# An antibody Fv against a bacterial PqqD family protein

The target is a bacterial PqqD family protein: MAERTQPNKICRPREDLGIERIEDDLLILDKRNQKVHQLNTTASVIWANIIAGQETDGIVREIVETFDISPEVASQDVTRIVDEFCALGLLENPAEHSNH

The starting Fv, with heavy (H:) and light (L:) chains each numbered sequentially: VH: EVKLHQSGAELVNPGASVKISCKAPGYTFNSNGMEWVKQRPGHGLEWIGEIDIYDGDTNYNEKFKDKATFTADTSSNTAYMQLSSLTSDDSAVYYCAKGRLQYWGQGTTVTVSS VL: DIELTQSPSSMYASLGERVTITCKASQDLYYRVNWFQQKPGKSPKTLIYHLGILMDGVPSRFSGSGSGQDYSLIISSLEFEDMGIYYCLQLYNGNYTFGGGTKLELK

This is the structural model for those sequences.
């Protein structure tokens, strides 16, 4: 269980997800598991940056600059939300270490 | 409300340099970024770059890397942009902005003349 | 660099009309498009951040839509104070680019 955090903890968005936009929020359509996830505003912004290929540090900086919250709070929120995406099965472990 | 105050209009000769200031509110933000934007009449807007007022770290648009130099005075919460080797193409209104371009200064008009 | 092409470059519209301004990108922006308005002689005013988040004080008649490379600013019912120039903006790895602007005039 703990061993899969090694070579790195980068998870990537599943490619079989549907994405719909409702106002300023994203809905993620997971047909494989027959689920729909409505992301709140903060989660939607973070998801949009993840699918754009932004790294965690860049996302944290964007949140700090845009919403003027402390770097510590922004980092905790991004980590928590990314962990939730992983727990919901929306992000998956690269087959190996990232090829980048 | 965030208000950004810029230094006044400049009339300068070709080949000279000019330094524009931008002062953010005196209260502490969690964010330290300050951005600079150029606007020429009829040419739209161009992002020049940004500076972190706290640690002085900079990121320049490649087009402006040899034209603009950013500095900051953390104690006065003031950012500066120096424009060097001025030509008529540098005549523009220059804005500072904060919060990923959420809040804008009033603009500083630079006019390069003979 | 990401190119943003706005359409139309200028337009006339009547009070109460629905206005749509488009911004086409040279690559996928992943919903990361900002919109702002500028009136003559004034500083820009940011209307919309990314996924259609309205900035404080911006009327609800403004909205953003789109995905991929194609995005729109929508004014559901035009008011007199909405005249001005509208710009789209994208944020990409520390290099911002702007659309060329759309001048909106009263018919």
């Amino acid at each position: 269980m703990a061993e899969r955090t090694q070579p790195n903890k980068i998870c990537r968005p599943r490619e079989d997800l549907g994405i719909e936009r409702i106002e300023d929020d994203l809905l993620i359509l997971d047909k494989r598991n027959q689920k729909v996830h409505q992301l709140n505003t903060t989660a939607s912004v973070i998801w949009a940056n993840i699918i754009a290929g932004q790294e965690t540090d860049g996302i944290v900086r964007e949140i700090v600059e845009t919403f003027d919250i402390s770097p510590e709070v922004a980092s905790q929120d991004v980590t928590r939300i990314v962990d939730e995406f992983c727990a919901l099965g929306l992000l998956e472990n690269p087959a190996e270490h990232s090829n980048h | 409300e965030v208000k950004l105050h810029q230094s006044g209009a400049e009339l300068v000769n070709p080949g000279a340099s000019v330094k524009i200031s931008c002062k953010a509110p005196g209260y502490t933000f969690n964010s330290n970024g300050m951005e600079w934007v150029k606007q020429r009449p009829g040419h739209g807007l161009e992002w020049i770059g940004e500076i972190d007022i706290y640690d002085g770290d900079t990121n320049y648009n490649e087009k402006f890397k040899d034209k603009a130099t950013f500095t900051a005075d953390t104690s006065s919460n003031t950012a500066y942009m120096q424009l060097s080797s001025l030509t008529s193409d540098d005549s523009a209104v220059y804005y500072c902005a904060k919060g990923r371009l959420q809040y804008w200064g009033q603009g500083t008009t630079v006019t390069v003349s003979s | 660099d990401i190119e943003l092409t706005q359409s139309p470059s200028s337009m006339y519209a009547s009070l109460g009309e629905r206005v749509t301004i488009t911004c086409k990108a040279s690559q996928d922006l992943y919903y990361r498009v900002n919109w702002f308005q500028q009136k003559p002689g004034k500083s820009p005013k940011t209307l919309i951040y990314h996924l259609g988040i309205l900035m404080d004080g911006v009327p609800s008649r403004f909205s953003g839509s789109g995905s991929g490379q194609d995005y729109s600013l929508i004014i559901s019912s035009l008011e007199f104070e909405d005249m001005g120039i509208y710009y789209c903006l994208q944020l990409y790895n520390g290099n911002y680019t702007f659309g060329g602007g759309t001048k909106l005039e009263l018919k």

None of these binders has been made or assayed, so every structure and binding effect here is a prediction.

## The heavy-chain loops and the CDR-L1 tyrosines

Design 1 is H:Arg100→His + L:Tyr30→Asp. In the baseline, the arginine forms a salt bridge with target Glu62 and lies against Glu65, while the tyrosine covers target Ile51 and Ala52. The design is predicted to bind far worse, and no reliable complex emerges. Losing the charge pair or putting a carboxylate against a nonpolar patch could each be responsible.

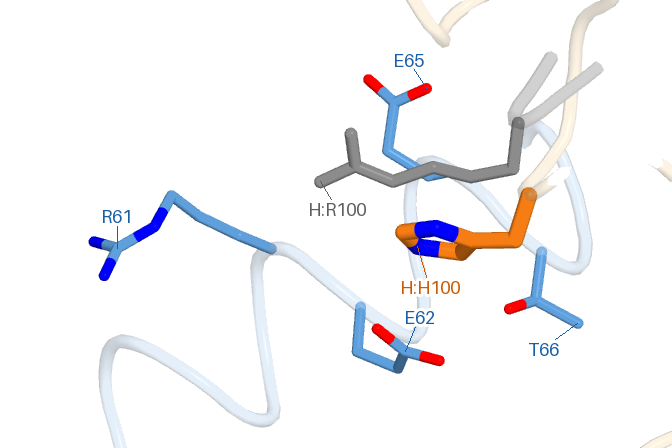
H:Arg100→His near target Arg61, Glu62, Glu65 and Thr66, with the old side chain gray, the new one orange and target residues blue. Only one of the repeated predictions is pictured each time, with dashes for its possible hydrogen bonds; the text goes by what most predictions agree on, which may be fewer bonds.

Design 2 is H:Asn30→Ser + L:Tyr31→Ser. The asparagine hydrogen-bonds to target Asp68 and rests along Asp68–Ser70; the tyrosine lies against target Ile19, Arg21 and Leu26. Predicted affinity is much lower. H:Ser30 stays near Asp68 and Ile69 without the hydrogen bonds, and L:Ser31 seems too short to reach the target.

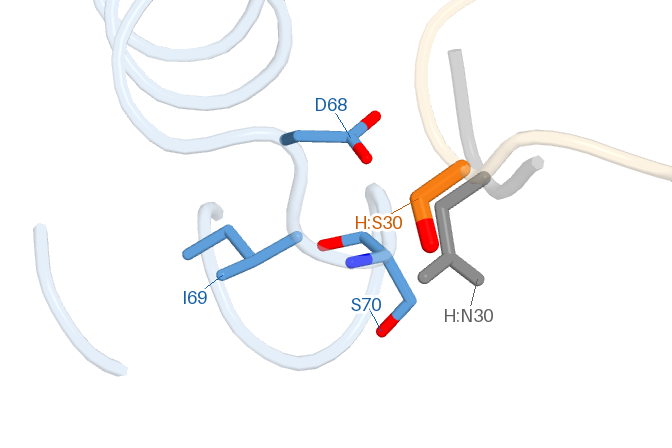
H:Asn30→Ser beside target Asp68, Ile69 and Ser70.

Design 3 combines H:Ser31→Ile + L:Leu51→Tyr. The serine hydrogen-bonds to target Asp68 and touches Val64 and Glu65. The leucine sits among target Asp24, Leu26, Ser44 and Val45, its backbone bonded to Arg21. This is a far poorer predicted binder. L:Tyr51 reaches Asn49 and Glu62, but H:Ile31 disengages and H:Gly33 loses its backbone bond to Glu65, suggesting that a branched hydrocarbon unsettles this polar loop.

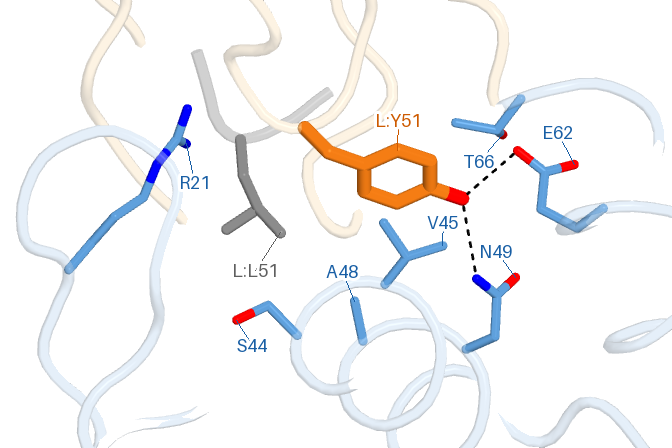
L:Leu51→Tyr among target Arg21, Val45, Ala48, Asn49 and Glu62.

Design 4 is H:Asn30→Ser + L:Arg32→Ile + L:Ile53→Tyr + L:Tyr92→Met. The asparagine is the Asp68 partner, L:Arg32 grazes target Asn49, Ala52 and Gln54, L:Ile53 touches Thr41, and L:Tyr92 has no lasting contact. It is expected to be a weaker binder. H:Ser30 keeps a backbone bond to Asp68, L:Ile32 meets Ala48 and Asn49, L:Tyr53 bonds to the Asp24 backbone, and L:Met92 touches Ala52. These gains leave the loss unexplained, though its smaller size casts suspicion on L:Tyr31→Ser in design 2.

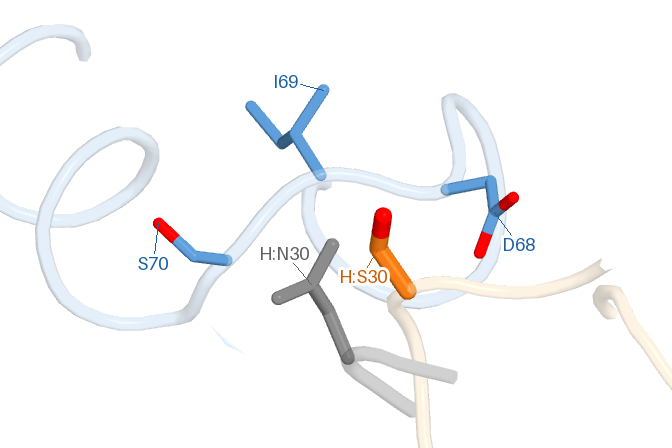
H:Asn30→Ser against target Asp68–Ser70.

Design 5, H:Arg100→Lys + L:Tyr30→Gly, again replaces the Glu62 salt bridge partner and the ring over Ile51 and Ala52. It is predicted to bind much worse. Lysine still lies along Glu62 and Glu65 but forms no salt bridge, and glycine leaves the nonpolar patch nearly bare. L:Arg32 pairs with Glu62 instead, evidently without making up the difference.

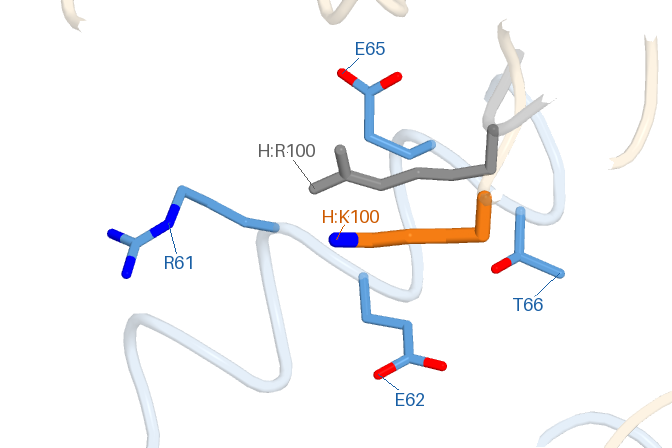
H:Arg100→Lys near target Arg61, Glu62, Glu65 and Thr66.

Design 6 is H:Asn30→His + L:Tyr31→Ser, changing the residues that meet target Asp68–Ser70 and Ile19, Arg21 and Leu26, respectively. Predicted affinity is far lower. Histidine preserves the packing and a backbone bond to Asp68, whereas L:Ser31 again contacts nothing consistently. The missing tyrosine is the likelier cause.

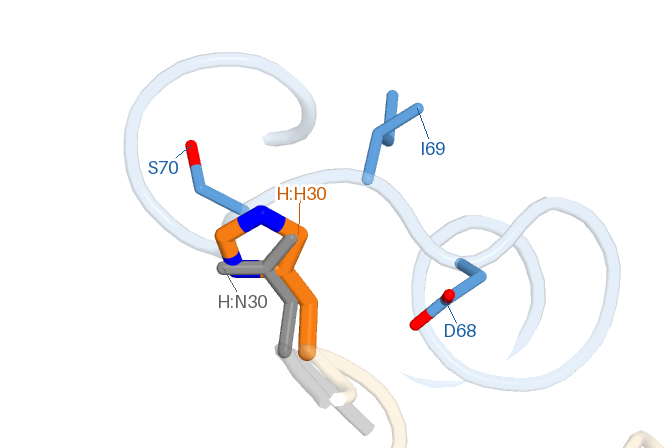
H:Asn30→His beside target Asp68, Ile69 and Ser70.

In design 7, L:Tyr30→Gly + L:Leu51→Tyr replaces the ring on target Ile51 and Ala52 and the leucine between Leu26 and Val45. The result is a much poorer predicted binder. Glycine only brushes the helix, while L:Tyr51 bonds to Asn49 and gives up Asp24, Leu26 and Ser44. Both changes remove packing, so either could account for the drop.

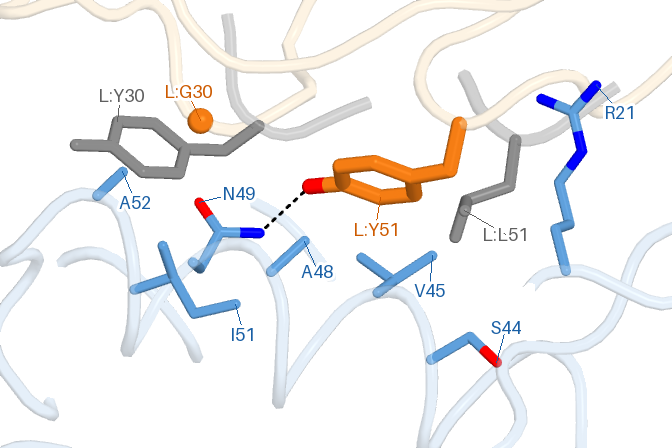
L:Leu51→Tyr + L:Tyr30→Gly facing target Arg21, Val45, Asn49, Ile51 and Ala52.

## CDR-H1 at Glu65–Asp68, and CDR-L2 across the interface

Design 8 is H:Ser31→Val + H:Gly33→Ala. The serine bonds to target Asp68, and the glycine backbone to Glu65. A far weaker binder is expected. Valine merely skims Glu65, alanine has no stable contact, and neighboring H:Asn30 loses its packing on Asp68–Ser70. The loop probably needs the hydroxyl, the room left by glycine, or both.

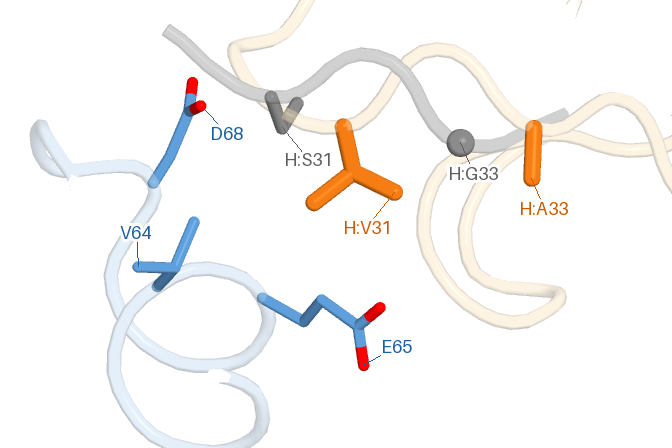
H:Ser31→Val + H:Gly33→Ala near target Val64, Glu65 and Asp68.

Design 9 brings H:Ser31→Lys + L:Leu51→Phe + L:Gly52→Gln + L:Ile53→Leu. The serine bonds to Asp68, the leucine spans Leu26 and Val45, the glycine grazes Arg21 and Asp24, and the isoleucine touches Thr41. Predicted affinity is much lower. H:Lys31 forms a salt bridge with Asp68 and bonds to nearby backbone, but H:Asn30 loses its hold on Asp68. L:Phe51 drops the backbone bond to Arg21, L:Gln52 adds little, and L:Leu53 keeps Thr41. The new charge pair may come at its neighbor's expense.

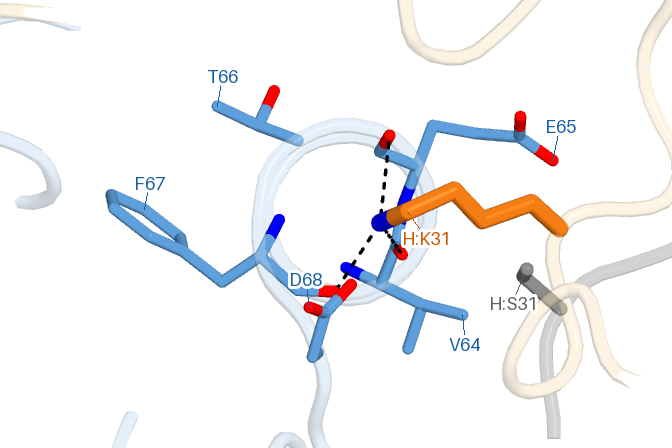
H:Ser31→Lys beside target Val64–Asp68.

Design 10 is H:Tyr27→Glu + H:Ser31→Asn + H:Gly99→Arg + L:Leu51→Lys. H:Tyr27 brushes target Asp68, H:Ser31 bonds to it, H:Gly99 skims Glu65 and Thr66, and L:Leu51 packs beside Arg21. It is predicted to bind far worse, with no trustworthy pose. Glutamate near Asp68 and lysine near Arg21 could both introduce repulsion, but no single substitution can be blamed.

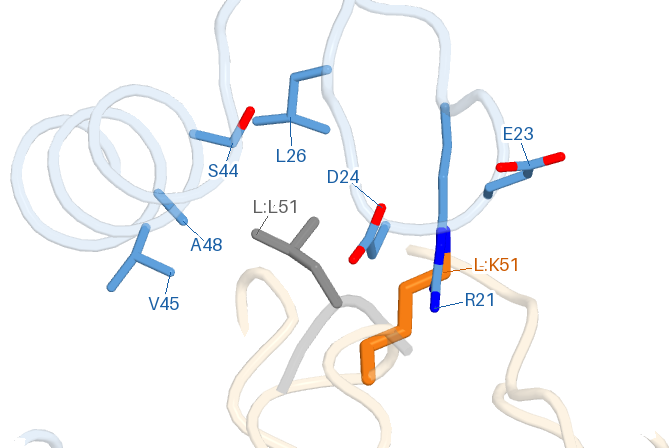
L:Leu51→Lys, overlaid on the baseline pose, near target Arg21, Asp24, Leu26 and Val45.

Design 11, L:Arg32→Tyr + L:Gly52→Phe, changes two peripheral residues, one near target Asn49, Ala52 and Gln54, the other near Arg21 and Asp24. It is expected to be a much weaker binder. The tyrosine bonds to Asn49 and the phenylalanine leans on Arg21, yet L:Leu51 and L:Gly66 lose their backbone bonds to Arg21. The phenyl ring may disturb that arginine without offering a polar partner.

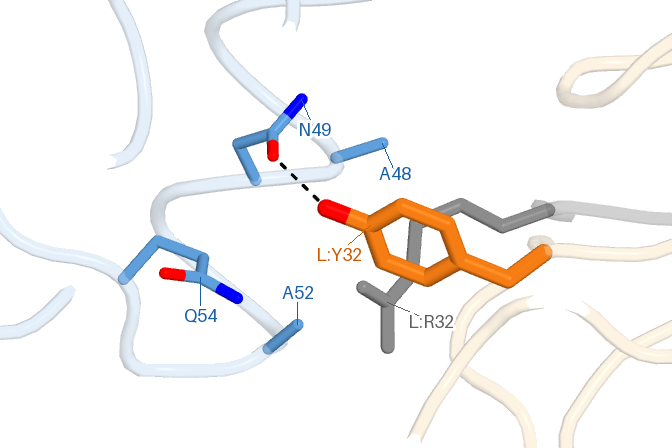
L:Arg32→Tyr facing target Ala48, Asn49, Ala52 and Gln54.

Design 12 is H:Phe29→Tyr + H:Asn30→Trp + H:Gln102→Asn + L:Arg32→Tyr. The phenylalanine and asparagine meet target Asp68, the glutamine bonds to the Thr66 backbone, and the arginine grazes Asn49. This is a far poorer predicted binder, and its placement is uncertain. Tryptophan might crowd the Asp68 loop, and the shorter amide might miss Thr66.

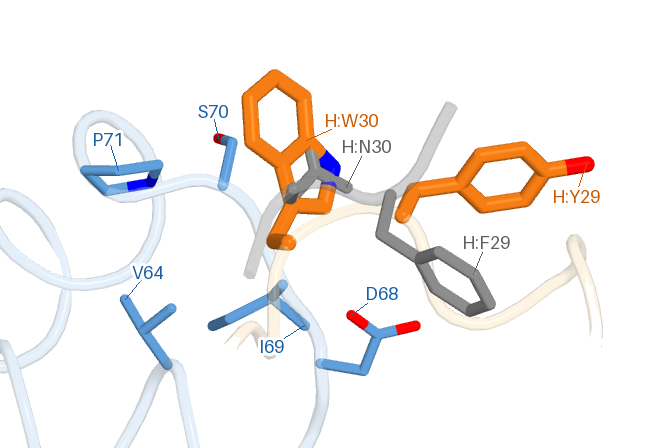
H:Asn30→Trp + H:Phe29→Tyr near target Val64 and Asp68–Pro71.

## CDR-L2 at Arg21 and Asp24, with the surrounding loops

Design 13 is H:Ser31→Gln + H:Gly99→Asp + L:Leu51→Val + L:Gly52→Asn. The serine bonds to Asp68, the leucine packs near Leu26, and the glycines lie near Glu65 and Arg21, respectively. Predicted affinity is far lower, and the complex cannot be modelled with confidence. An aspartate facing this acidic part of the target is one plausible liability.

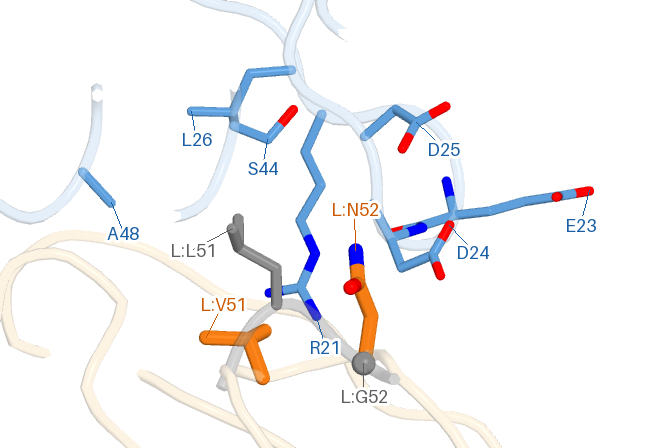
L:Leu51→Val + L:Gly52→Asn, overlaid on the baseline pose, near target Arg21 and Glu23–Leu26.

Design 14 combines H:Gly33→Val + L:Tyr30→Leu + L:Leu51→Val + L:Gly52→Leu. H:Gly33 bonds to Glu65, L:Tyr30 covers Ile51 and Ala52, and the CDR-L2 pair faces Arg21 and Asp24. It is predicted to bind much worse. The Fv shifts: H:Val33 touches Glu65 without the backbone bond, L:Leu30 retains only Ala52, L:Val51 disengages, and L:Leu52 meets Leu26. The H:Ser31 side chain also exchanges Asp68 for Glu65, suggesting that these shapes fit the original arrangement poorly.

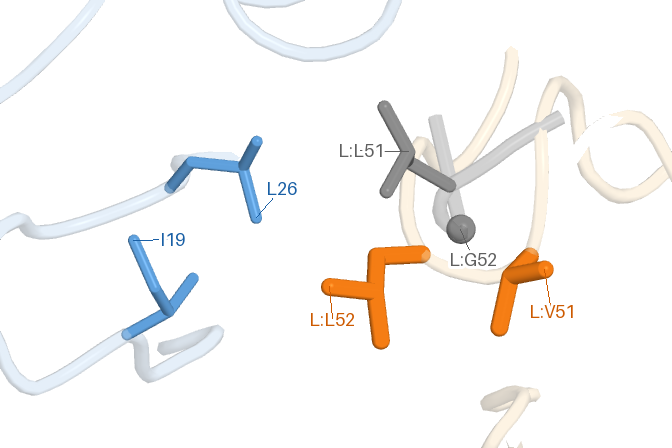
L:Leu51→Val + L:Gly52→Leu near target Ile19 and Leu26, with the old binder overlaid on the new pose.

Design 15 is L:Leu51→Asp + L:Leu54→Lys. L:Leu51 packs among target Asp24, Leu26, Ser44 and Val45 and bonds to Arg21 through its backbone; L:Leu54 makes no lasting contact. The design is predicted to bind better and becomes the baseline. L:Asp51 forms a salt bridge with Arg21, and L:Lys54 makes a backbone hydrogen bond with Asp24. L:His50 picks up a backbone bond to Arg21 as L:Gly64 and L:Gly66 lose theirs, and L:Tyr31 gains Ala48 and Ile51. Charge complementarity probably helps, although the two substitutions are not tested apart.

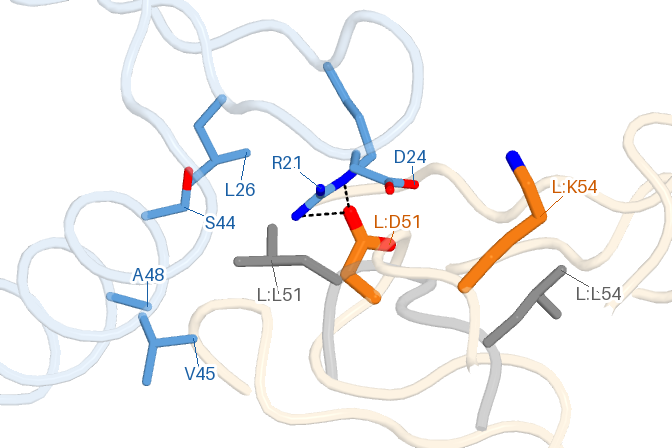
L:Leu51→Asp + L:Leu54→Lys near target Arg21, Asp24, Leu26 and Val45.

Design 16 adds H:Arg100→Tyr + L:His50→Asp + L:Asp51→Glu + L:Tyr92→Ala. H:Arg100 and L:Asp51 form salt bridges with Glu62 and Arg21, L:His50 contacts Arg21 and Val45, and L:Tyr92 brushes Ala52. A far weaker binder is expected, and no dependable pose is found. Removing one charge pair while altering the other's reach may be too disruptive.

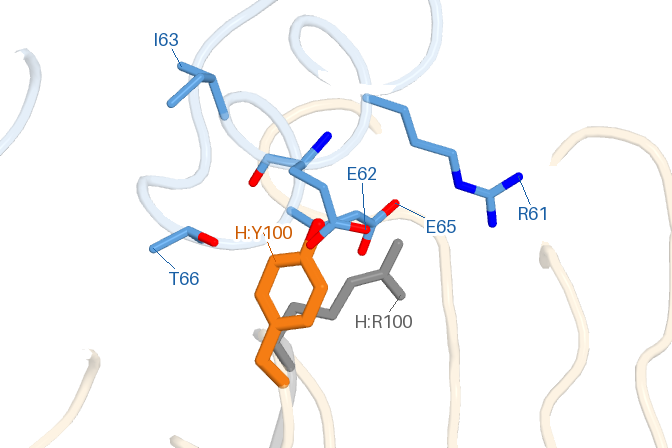
H:Arg100→Tyr, overlaid on the baseline pose, near target Arg61, Glu62, Glu65 and Thr66.

Design 17 is L:Tyr31→Ser + L:Ile53→Phe. In this baseline the tyrosine touches target Ile19, Leu26, Ala48 and Ile51, and the isoleucine touches Asp24 and Thr41. Predicted affinity is much lower. Phenylalanine extends to Arg21 and Ser44, but L:Lys54 loses its bond to Asp24, and L:Ser31 once more falls short of the target. That recurring gap points to the tyrosine's importance.

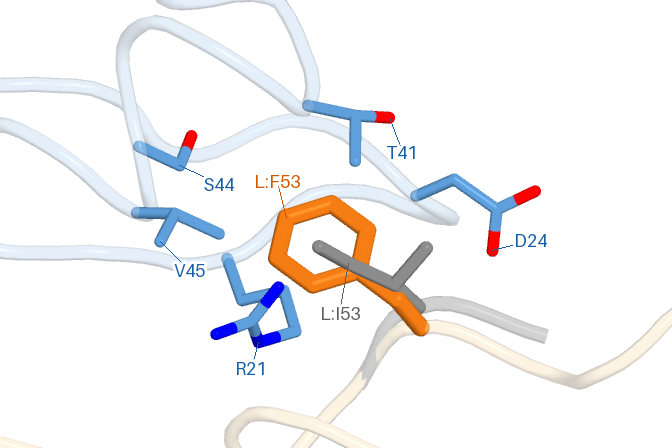
L:Ile53→Phe among target Arg21, Asp24, Thr41, Ser44 and Val45.

Design 18 is H:Asn30→His + H:Gly99→Arg + L:Arg32→His + L:Gly52→His. The asparagine bonds to Asp68, while the others only graze the target: H:Gly99 at Glu65 and Thr66, L:Arg32 at Asn49 and Gln54, and L:Gly52 at Arg21, Glu23 and Asp24. It is expected to be a stronger binder and becomes the baseline. H:His30 keeps the packing and a backbone bond to Asp68. H:Arg99 bonds to the Thr66 backbone and lies along Phe67 and Asp68, and L:His32 bonds to Asn49. L:His52 packs against Arg21 and Asp24–Leu26 and, unlike phenylalanine, hydrogen-bonds to the Asp24 backbone. The gain plausibly comes from turning marginal contacts into polar ones, though no substitution can claim it alone.

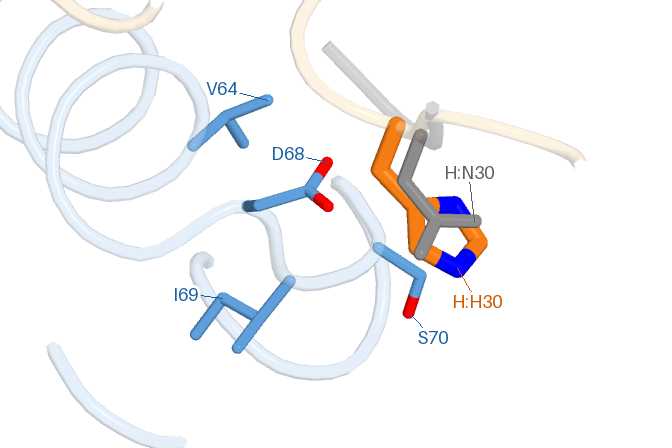
H:Asn30→His beside target Val64 and Asp68–Ser70.

## What the target wants from a binder

Design 18 is the best predicted binder overall, and its interface is confidently modelled. It carries H:Asn30→His + H:Gly99→Arg + L:Arg32→His + L:Leu51→Asp + L:Gly52→His + L:Leu54→Lys.

Its sequence is: VH: EVKLHQSGAELVNPGASVKISCKAPGYTFHSNGMEWVKQRPGHGLEWIGEIDIYDGDTNYNEKFKDKATFTADTSSNTAYMQLSSLTSDDSAVYYCAKRRLQYWGQGTTVTVSS VL: DIELTQSPSSMYASLGERVTITCKASQDLYYHVNWFQQKPGKSPKTLIYHDHIKMDGVPSRFSGSGSGQDYSLIISSLEFEDMGIYYCLQLYNGNYTFGGGTKLELK

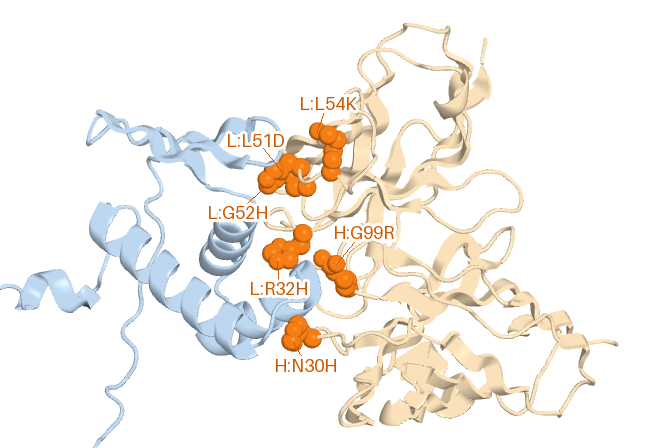
The final complex, with the target pale blue, the binder pale orange and side chains that differ from the start as orange spheres.

Along target Glu62–Ser70, the predictions favor close hydrogen bonding and positive charge: serine at H:31, glycine at H:33, asparagine or histidine at H:30, glutamine at H:102, and arginines at H:99 and H:100. Along the Ala48–Ala52 helix, they favor the tyrosines at L:30 and L:31, with histidine at L:32 to meet Asn49. At Arg21–Leu26, they favor aspartate at L:51, a polar ring at L:52 and lysine at L:54.

The predictions disfavor stripping the CDR-L1 rings, enlarging H:Ser31 or H:Gly33, replacing H:Arg100 even with lysine, and putting other hydrophobic residues or a positive charge at L:51. Because substitutions always come in combination, these preferences are inferences. Across them, new contacts tend to accompany higher predicted affinity when the established ones at Glu62, Asp68 and the CDR-L1 tyrosines largely survive.